A proline, flanked by a glycine and a tyrosine, marks one end of a binding site formed by loops on the target, a YjgF-like enamine/imine deaminase from green plants. The binder is an 81-residue minibinder of three helices. All structures and outcomes described here are computed, and none has been tested by experiment.

Target sequence: MHAAAVSSAKTIRGVSVARVALKNARAHTRSRVVDVRAAKKEIIATDKSPAALGPYSQAVKVGNTVYVSGQIGLTPAMEFAGSTVEEQTEQVMKNMGEVLNAAGATFDDVVKCTIMIANMDDFKTVNGIYGSRFPGENPPARATLAAKSLPLGALVEIDAVAVIG

Starting binder sequence: MKEKLKKLLNEFKEMLEKYGKYLKNQRLVKAVYRELNELLEQVDSYSEAKVKNVIRNVEVYFERMEKLAKKEKKEREAAAQ

Co-folded model of the target and the binder:
């Protein structure tokens, strides 16, 4: 119901039409202004994932796109979940899920991951746990590489890009 | 804000020097200590916005690690009885 359109149509015909068009253009412009303002960074933080140590954020959201920082196998209490790559990879995926949820995303929204492994002999194990979070027919794009060292002596680190949508 | 960050980083280092021995993962303690020193070396090069970001991050990390270290201290002392 356009109550404003009814009330203003008789007073100033040209102005009333311009206001209705401007209001509809503002609704579209608010969508487009929201799209332009979606170019601004939204900082994502949750206490359900480990704190950052250094100049970075757990994730950054720009519009519907979420850039998740590399996750390592620390718990929110700031200790490694365990000494094995299995335990650390499970914690990585848990941390990623919590950061995604804080951004309003899920694993289904993930379009790209980079997997960094301290020892490529661990790839099969890491891949199995990683893959369990993407059971559908269309898993995200992926790069996997060996790293000489990872933060704090971690065995595995995984980042992600998600698009909500 | 740079002086606040330097003070915070040094306080965190002091906490690790006093309570870090109670944490189970000593390699992690050493790695965190090294990262704190690296941050101290970089502070003067940071923009004000970056300093604010790092202060927030370090405060949370410090609080959580200190809480864990003190919890482990109490448990070790109880086990020694």
């Amino acid at each position: 119901m356009h109550a404003a359109a009814v009330s203003s149509a008789k007073t100033i015909r040209g102005v009333s039409v311009a206001r209705v068009a401007l209001k509809n253009a503002r609704a579209h412009t608010r969508s487009r202004v929201v799209d332009v303002r979606a170019a601004k960074k939204e900082i994502i933080a949750t206490d359900k994932s480990p704190a950052a140590l250094g100049p970075y954020s757990q994730a950054v959201k720009v519009g519907n796109t979420v850039y998740v920082s590399g996750q390592i196998g620390l718990t929110p209490a700031m200790e490694f979940a365990g000494s094995t790559v299995e335990e650390q990879t499970e914690q990585v995926m848990k941390n990623m899920g919590e950061v995604l949820n804080a951004a309003g995303a899920t694993f289904d929204d993930v379009v790209k991951c980079t997997i960094m492994i301290a020892n490529m002999d661990d790839f099969k194990t890491v891949n199995g746990i990683y893959g369990s979070r993407f059971p559908g027919e269309n898993p995200p794009a992926r790069a996997t590489l060996a790293a000489k060292s990872l933060p704090l002596g971690a065995l595995v680190e995984i980042d992600a890009v998600a698009v909500i949508g | 804000m740079k002086e606040k960050l330097k003070k915070l980083l040094n306080e965190f280092k002091e906490m690790l020097e006093k309570y870090g021995k109670y944490l189970k993962n000593q390699r992690l303690v050493k790695a965190v200590y090294r990262e704190l020193n690296e941050l101290l070396e970089q502070v003067d090069s940071y923009s004000e916005a970056k300093v604010k970001n790092v202060i927030r991050n370090v405060e949370v990390y410090f609080e959580r690690m200190e809480k864990l270290a003190k919890k482990e201290k109490k448990e070790r002392e109880a086990a020694a009885q």

In the starting model, binder helix 3 runs from that proline, target Pro55, past target Ala51 to target Met78 and Glu79, while helix 2 meets target Leu53, Leu74 and Leu152. Each variant is made from and compared with the template, the best design up to that point. Replacements are always in the binder, as is any residue not labelled as the target's.

## Variant 1

The binder with p.Arg64Trp is predicted to bind far less avidly than the template. Arg64 hydrogen-bonds to the backbone of target Ser49 and Pro76 and rests against target Met78, whereas the variant cannot be placed reliably. Tryptophan probably cannot bridge the two loops as a flexible side chain with several donors does.

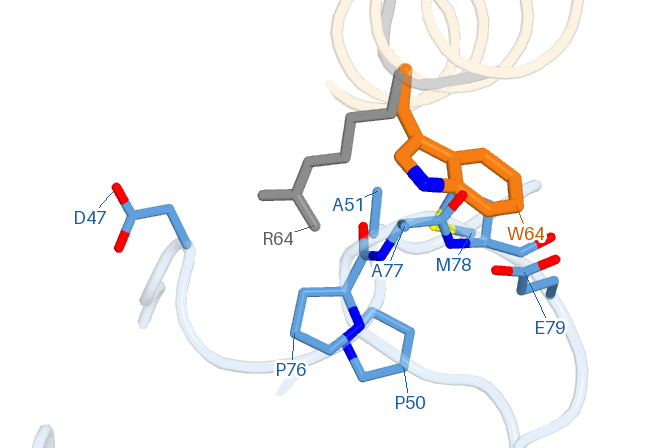
The p.Arg64Trp site, with the old side chain in gray, the new one in orange and target residues, including Asp47, Pro76 and Met78, in blue. Only one of the repeated predictions is pictured each time, with dashes for its possible hydrogen bonds; the text follows the consensus of the predictions, so the two can differ.

## Variant 2

For p.Asn53Leu, the predicted verdict is an equivalent binder, and the template stays. Leucine gives up the hydrogen bond from Asn53 to the backbone of target Tyr56 and only grazes target Tyr56 and Ser57. That bond may be dispensable, or offset by a new one from Arg64 to the backbone of target Asp47.

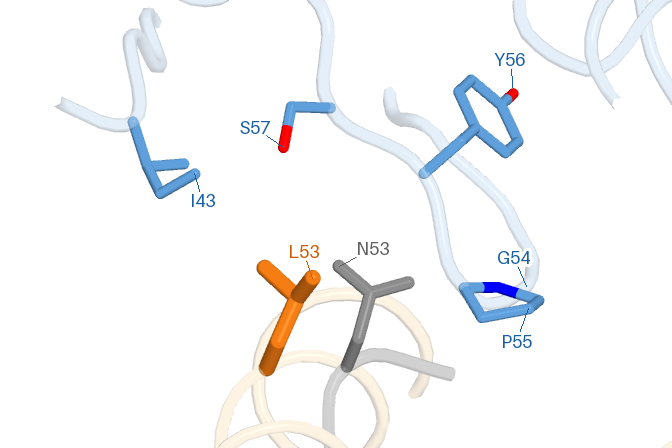
The p.Asn53Leu site with target Pro55, Tyr56 and Ser57.

## Variant 3

Carrying p.Lys50Val, p.Asn57Ile and p.Arg64Tyr, the binder is expected to underperform the template by a wide margin. No dependable binding mode emerges. In the template, Lys50 lies against target Pro55, Asn57 hydrogen-bonds to the backbone of target Gly54 and Tyr56, and Arg64 bridges two loops. Losing both polar anchors is a plausible cause, although the three effects cannot be separated.

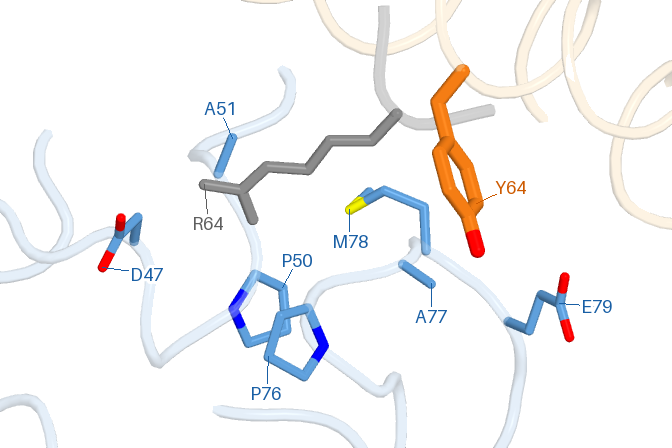
The p.Arg64Tyr site with target Asp47, Pro76 and Met78.

## Variant 4

With p.Lys4Arg, p.Asn25Asp and p.Leu28Tyr, modelled binding is much weaker than the template's. The variant's position on the target is uncertain. In the template, Lys4 has no stable contact, Asn25 brushes target Phe80, and Leu28 nestles against target Leu74 and Leu152. A larger, more polar tyrosine may fit that nonpolar patch poorly, but it is not tested alone.

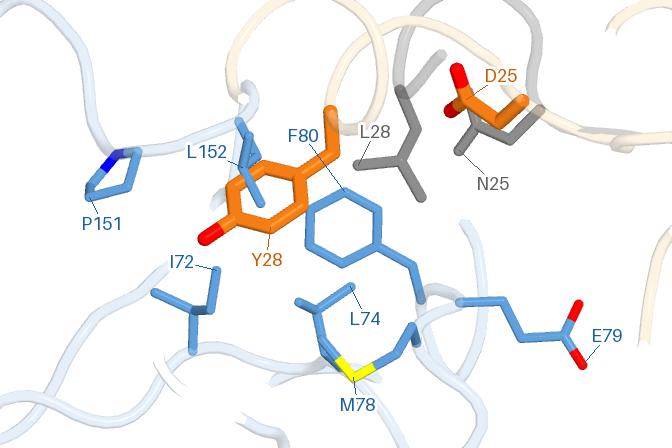
The p.Leu28Tyr and p.Asn25Asp sites with target Leu74, Phe80 and Leu152.

## Variant 5

The computed verdict on p.Met1Asp, p.Lys50Gln and p.Asn53Arg is an equivalent binder, so none is kept. Position 1 stays out of the interface, and Gln50 loses the lysine's contact with target Pro55. Arg53 trades a backbone hydrogen bond for glancing contacts with target Ile43 and Pro55 to Ser57. This end of the interface appears fairly tolerant.

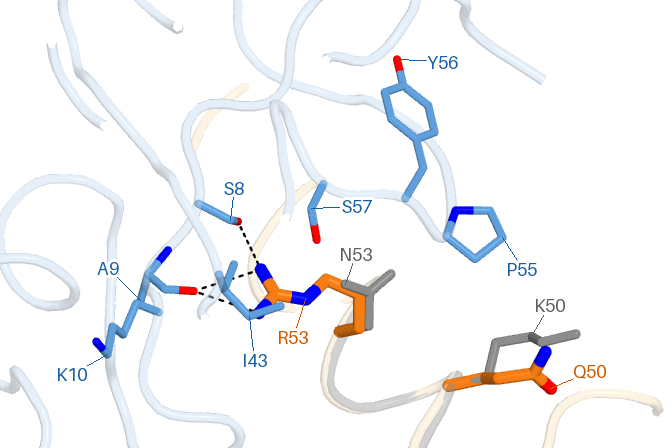
The p.Asn53Arg and p.Lys50Gln sites with target Ile43, Pro55, Tyr56 and Ser57.

## Variant 6

A binder carrying p.Glu35Thr, p.Lys50Val and p.Tyr61Phe is predicted to outperform the template greatly, and all three replacements are carried forward. Thr35 keeps the glutamate's contact with target Leu53, while Val50 only skims target Pro55. Phe61, like the tyrosine, lies against target Ala51, Leu53 and Met78, but exchanges target Ala52 for Leu152. Removing a charge and a ring hydroxyl beside nonpolar side chains may lower the cost of excluding water, though no single replacement can be credited.

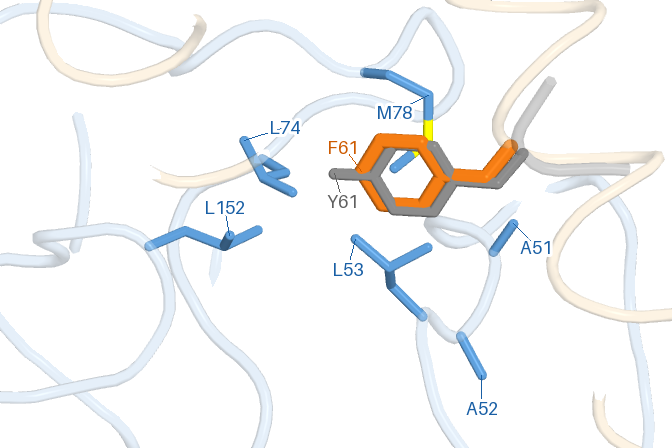
The p.Tyr61Phe site with target Ala51, Leu53, Met78 and Leu152.

## Variant 7

The binder with p.Glu72Tyr is expected to bind more avidly than the template, and takes its place. Glu72 sits close to the like charge of target Glu79, whereas Tyr72 hydrogen-bonds to that residue. Turning a repulsion into an attraction probably explains the gain. Val32 also comes to rest on target Leu152.

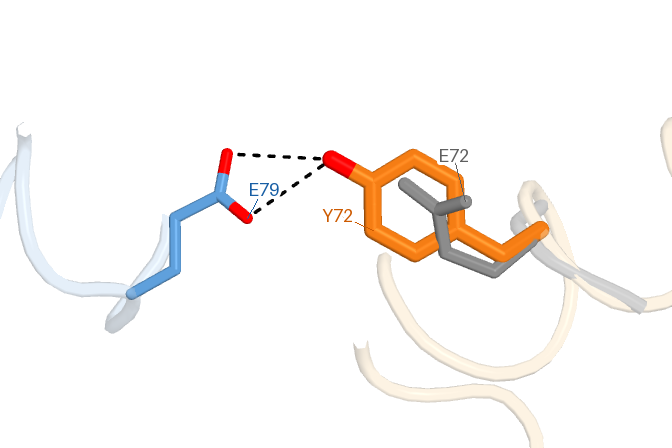
The p.Glu72Tyr site with target Glu79.

## Variant 8

For p.Leu23His, p.Ala49Glu and p.Val54Thr, the prediction is an impaired binder. Positions 23 and 49 make no lasting contact before or after. Val54 sits against target Pro55, but the more polar Thr54 only brushes it and target Gly54. That loosening may be responsible, despite new contacts from Leu39, Val50 and Phe61 to target Gly54, Pro55 and Ala52, respectively.

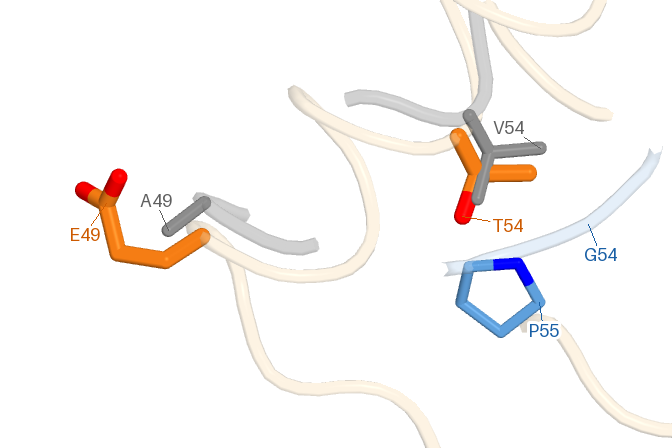
The p.Val54Thr and p.Ala49Glu sites with target Gly54 and Pro55.

## Variant 9

Carrying p.Glu14Ala, the binder matches the template in predicted binding, and the replacement is not retained. Neither side chain at this helix 1 position engages the target, which fits the neutral result.

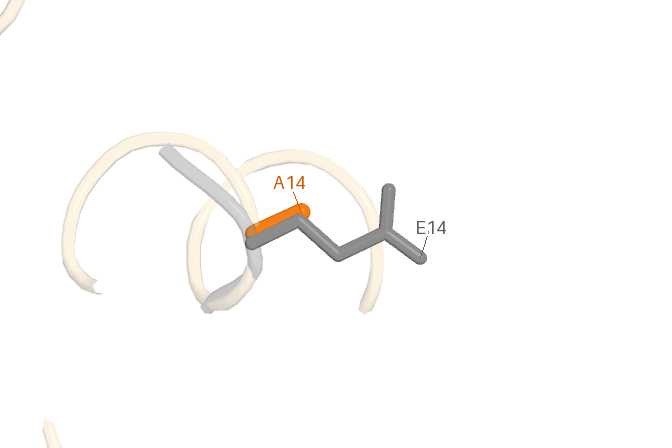
The p.Glu14Ala site, with no target residue near enough to draw.

## Variant 10

With p.Glu17Asp, p.Asn53Phe and p.Ala79Ser, the binder is predicted to bind less avidly than the template. Binder positions 17 and 79 remain outside the interface. Asn53 only grazes the target in the current template, while Phe53 presses against target Pro55, Tyr56 and Ser57. Val32, however, loses target Leu152, so added contact at one end may come at a cost elsewhere.

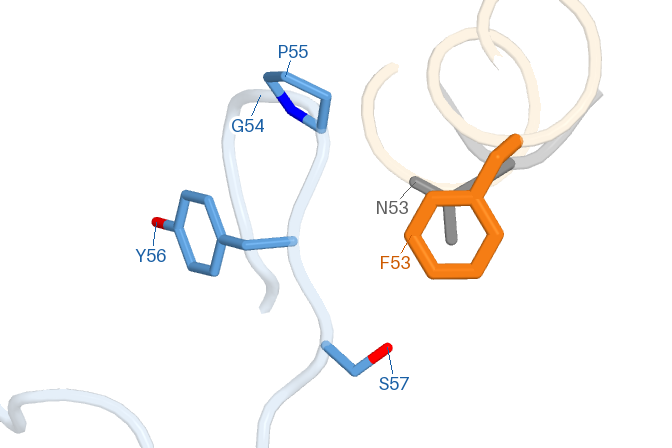
The p.Asn53Phe site with target Gly54, Pro55, Tyr56 and Ser57.

## Variant 11

The modelled verdict on p.Lys67Ala is an equivalent binder, leaving the template unchanged. Although position 67 lies on helix 3 next to the interface residue Leu68, neither lysine nor alanine there holds a contact with the target.

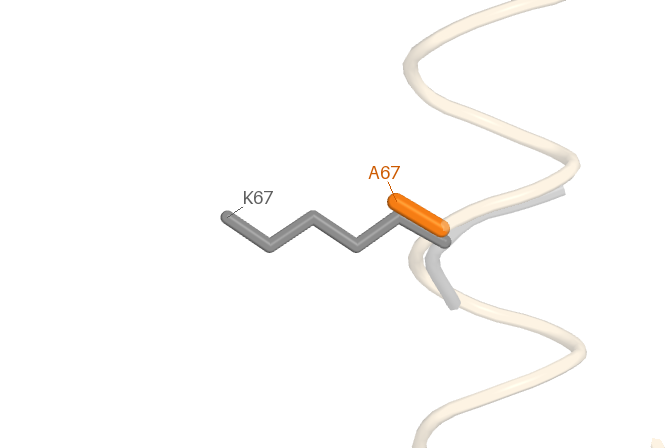
The p.Lys67Ala site, with no target residue within drawing range.

## Variant 12

A binder carrying p.Leu28Ile is computed to fall far short of the template. Leu28 now contacts target Leu74, Phe80 and Leu152, of which isoleucine keeps only Phe80. Val32 and Phe61 also lose target Leu152. Since the two isomers are similarly nonpolar, shape is the likely cause: branching nearer the backbone seems to unsettle the whole cluster.

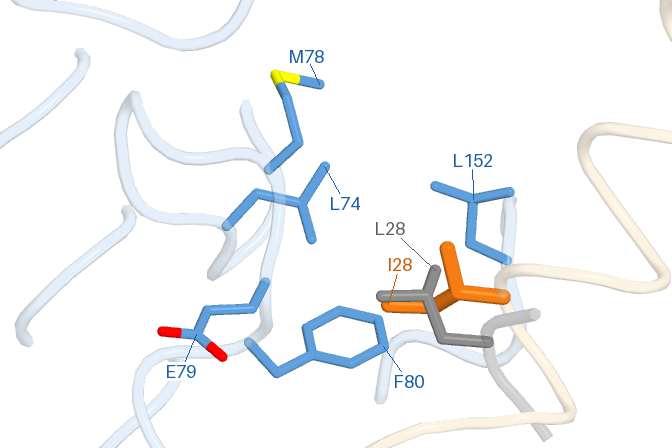
The p.Leu28Ile site with target Leu74, Phe80 and Leu152.

## Variant 13

The binder with p.Ala31Leu, p.Asn53Phe and p.Val54Thr is expected to bind far less avidly than the template. Leu31 meets target Leu152, as the alanine does. Phe53 turns light contacts into packing against target Ile43, Pro55, Tyr56 and Ser57, and position 54 shifts from target Pro55 to Gly54. These contacts do not readily explain so large a loss.

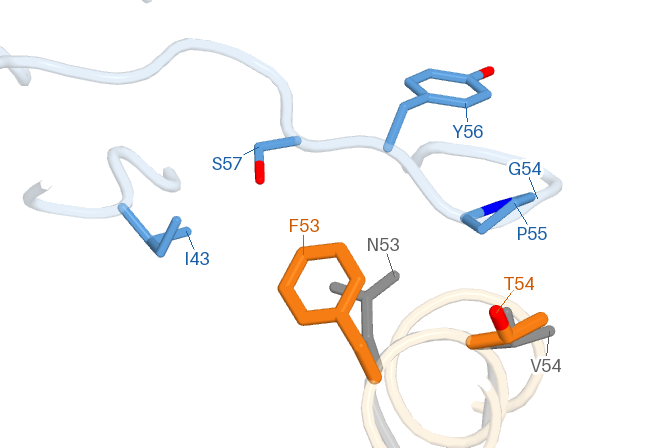
The p.Asn53Phe and p.Val54Thr sites with target Ile43, Gly54, Pro55 and Tyr56.

## Variant 14

For p.Leu28Gln, the predicted verdict is a severely impaired binder. Glutamine keeps the contact with target Phe80 and adds a hydrogen bond to the backbone of target Met78, but loses target Leu74 and Leu152. The new bond apparently cannot make up for leucine's close nonpolar fit, which isoleucine also lacks.

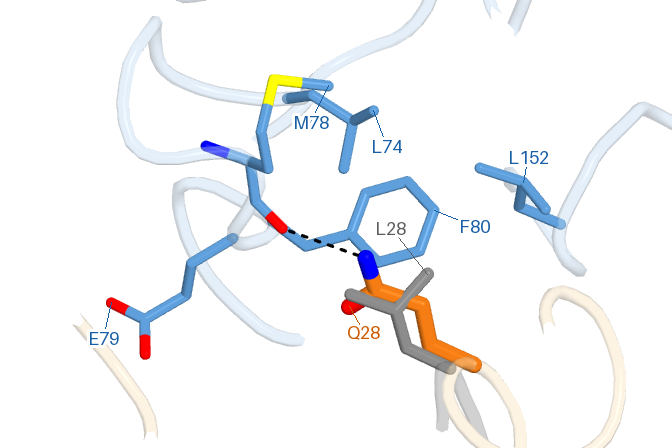
The p.Leu28Gln site with target Leu74, Met78, Phe80 and Leu152.

## Variant 15

Carrying p.Ala31Leu, p.Asn37Asp and p.Asn53Phe, the binder underperforms the template in modelled binding. Position 37 has no stable contact in either form, and Phe53 again lies along target Pro55 to Ser57. Position 31 keeps its contact with target Leu152, while Phe61 loses its own. The larger Leu31 may crowd this cluster, although its effect is not isolated.

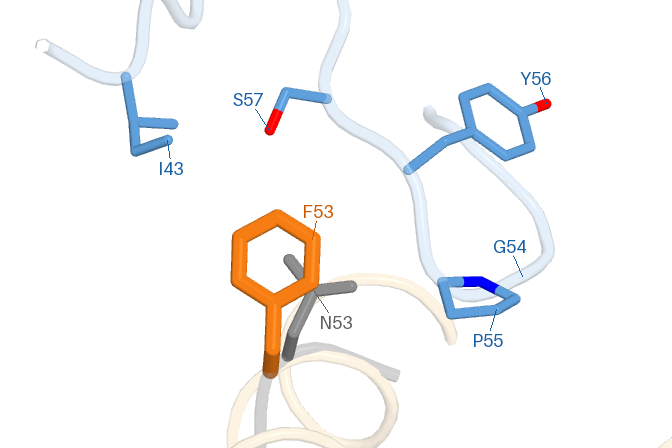
The p.Asn53Phe site with target Ile43, Pro55, Tyr56 and Ser57.

## Variant 16

With p.Ala31Leu, p.Val54Thr and p.Met65Phe, predicted binding is weaker than the template's. Phe65 settles on target Met78, which Met65 only brushes, and Leu31 still meets target Leu152. However, Thr54 has little hold on target Pro55, Leu28 loses target Leu74, and Val32 loses target Leu152. These losses seem to outweigh the added packing, but cannot be assigned to one replacement.

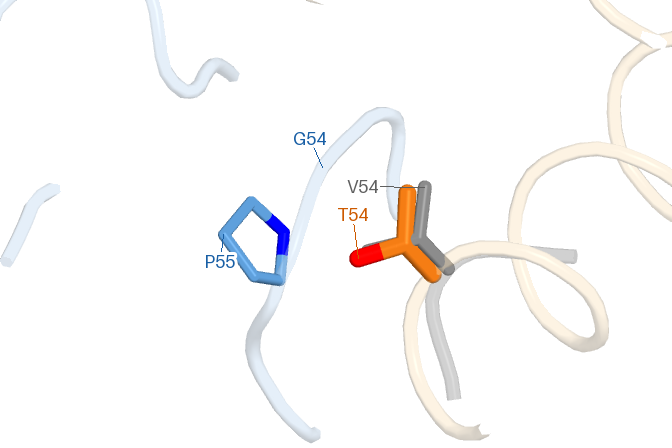
The p.Val54Thr site with target Gly54 and Pro55.

## Variant 17

The computed verdict on p.Ala79Ser is an equivalent binder, and the template stands. Neither residue, near the end of helix 3, engages the target. This suggests that the loss in variant 10 comes from its other replacements, more plausibly p.Asn53Phe at the interface.

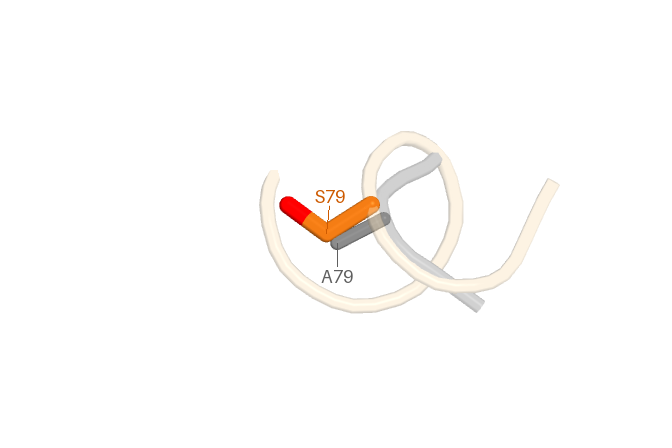
The p.Ala79Ser site, with no target residue close enough to appear.

## Variant 18

A binder carrying p.Asn57Leu is predicted to trail the template by a large margin. Asn57 rests on target Ala52 and hydrogen-bonds to the backbone of target Gly54 and Tyr56, whereas the variant has no trustworthy placement. Leucine is similar in size but lacks the amide, so those bonds probably anchor the binder. Their loss may also contribute to the result of variant 3.

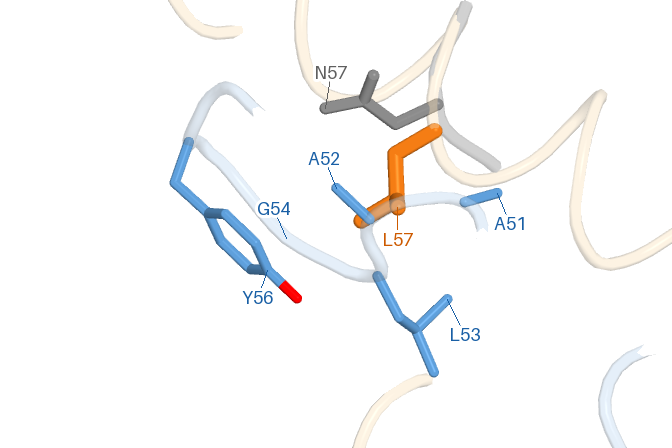
The p.Asn57Leu site with target Ala52, Gly54 and Tyr56.

## The resulting design

The best design is variant 7, which carries p.Glu35Thr, p.Lys50Val, p.Tyr61Phe and p.Glu72Tyr. It is predicted to bind far better than the starting design, and its interface is modelled with confidence.

Final binder sequence: MKEKLKKLLNEFKEMLEKYGKYLKNQRLVKAVYRTLNELLEQVDSYSEAVVKNVIRNVEVFFERMEKLAKKYKKEREAAAQ

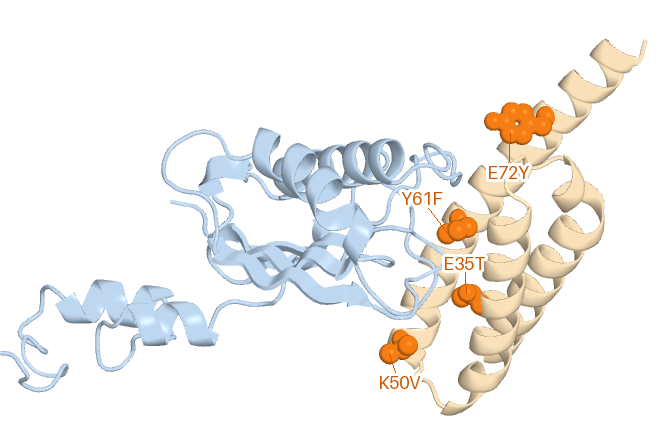
The whole final complex, with the target in pale blue, the binder in pale orange and side chains that differ from the start as orange spheres.

The predictions favor a closely fitted nonpolar cluster supported by hydrogen bonds to the target's loop backbone. Leu28, Ala31, Val32 and Phe61 gather around target Leu152, with Leu28 also reaching target Leu74 and Phe80. Phe61 and an uncharged Thr35, both against target Leu53, are favored as a set with Val50. Val54, Val60 and Leu68 add packing along helix 3. The polar anchors are the amide of Asn57, bonded to target Gly54 and Tyr56, and the long, multi-donor side chain of Arg64, linking target Ser49 and Pro76. Opposite target Glu79, position 72 does better with tyrosine, a neutral hydrogen-bond donor, than with another negative charge.

The clearest things to avoid are hydrophobic replacements at the two anchors and a change of shape or polarity at Leu28. Leucine at 31, phenylalanine at 53 and threonine at 54 occur only in variants predicted to bind worse, though none is tested alone. Replacements at binder positions 14, 67 and 79, outside the interface, make little predicted difference.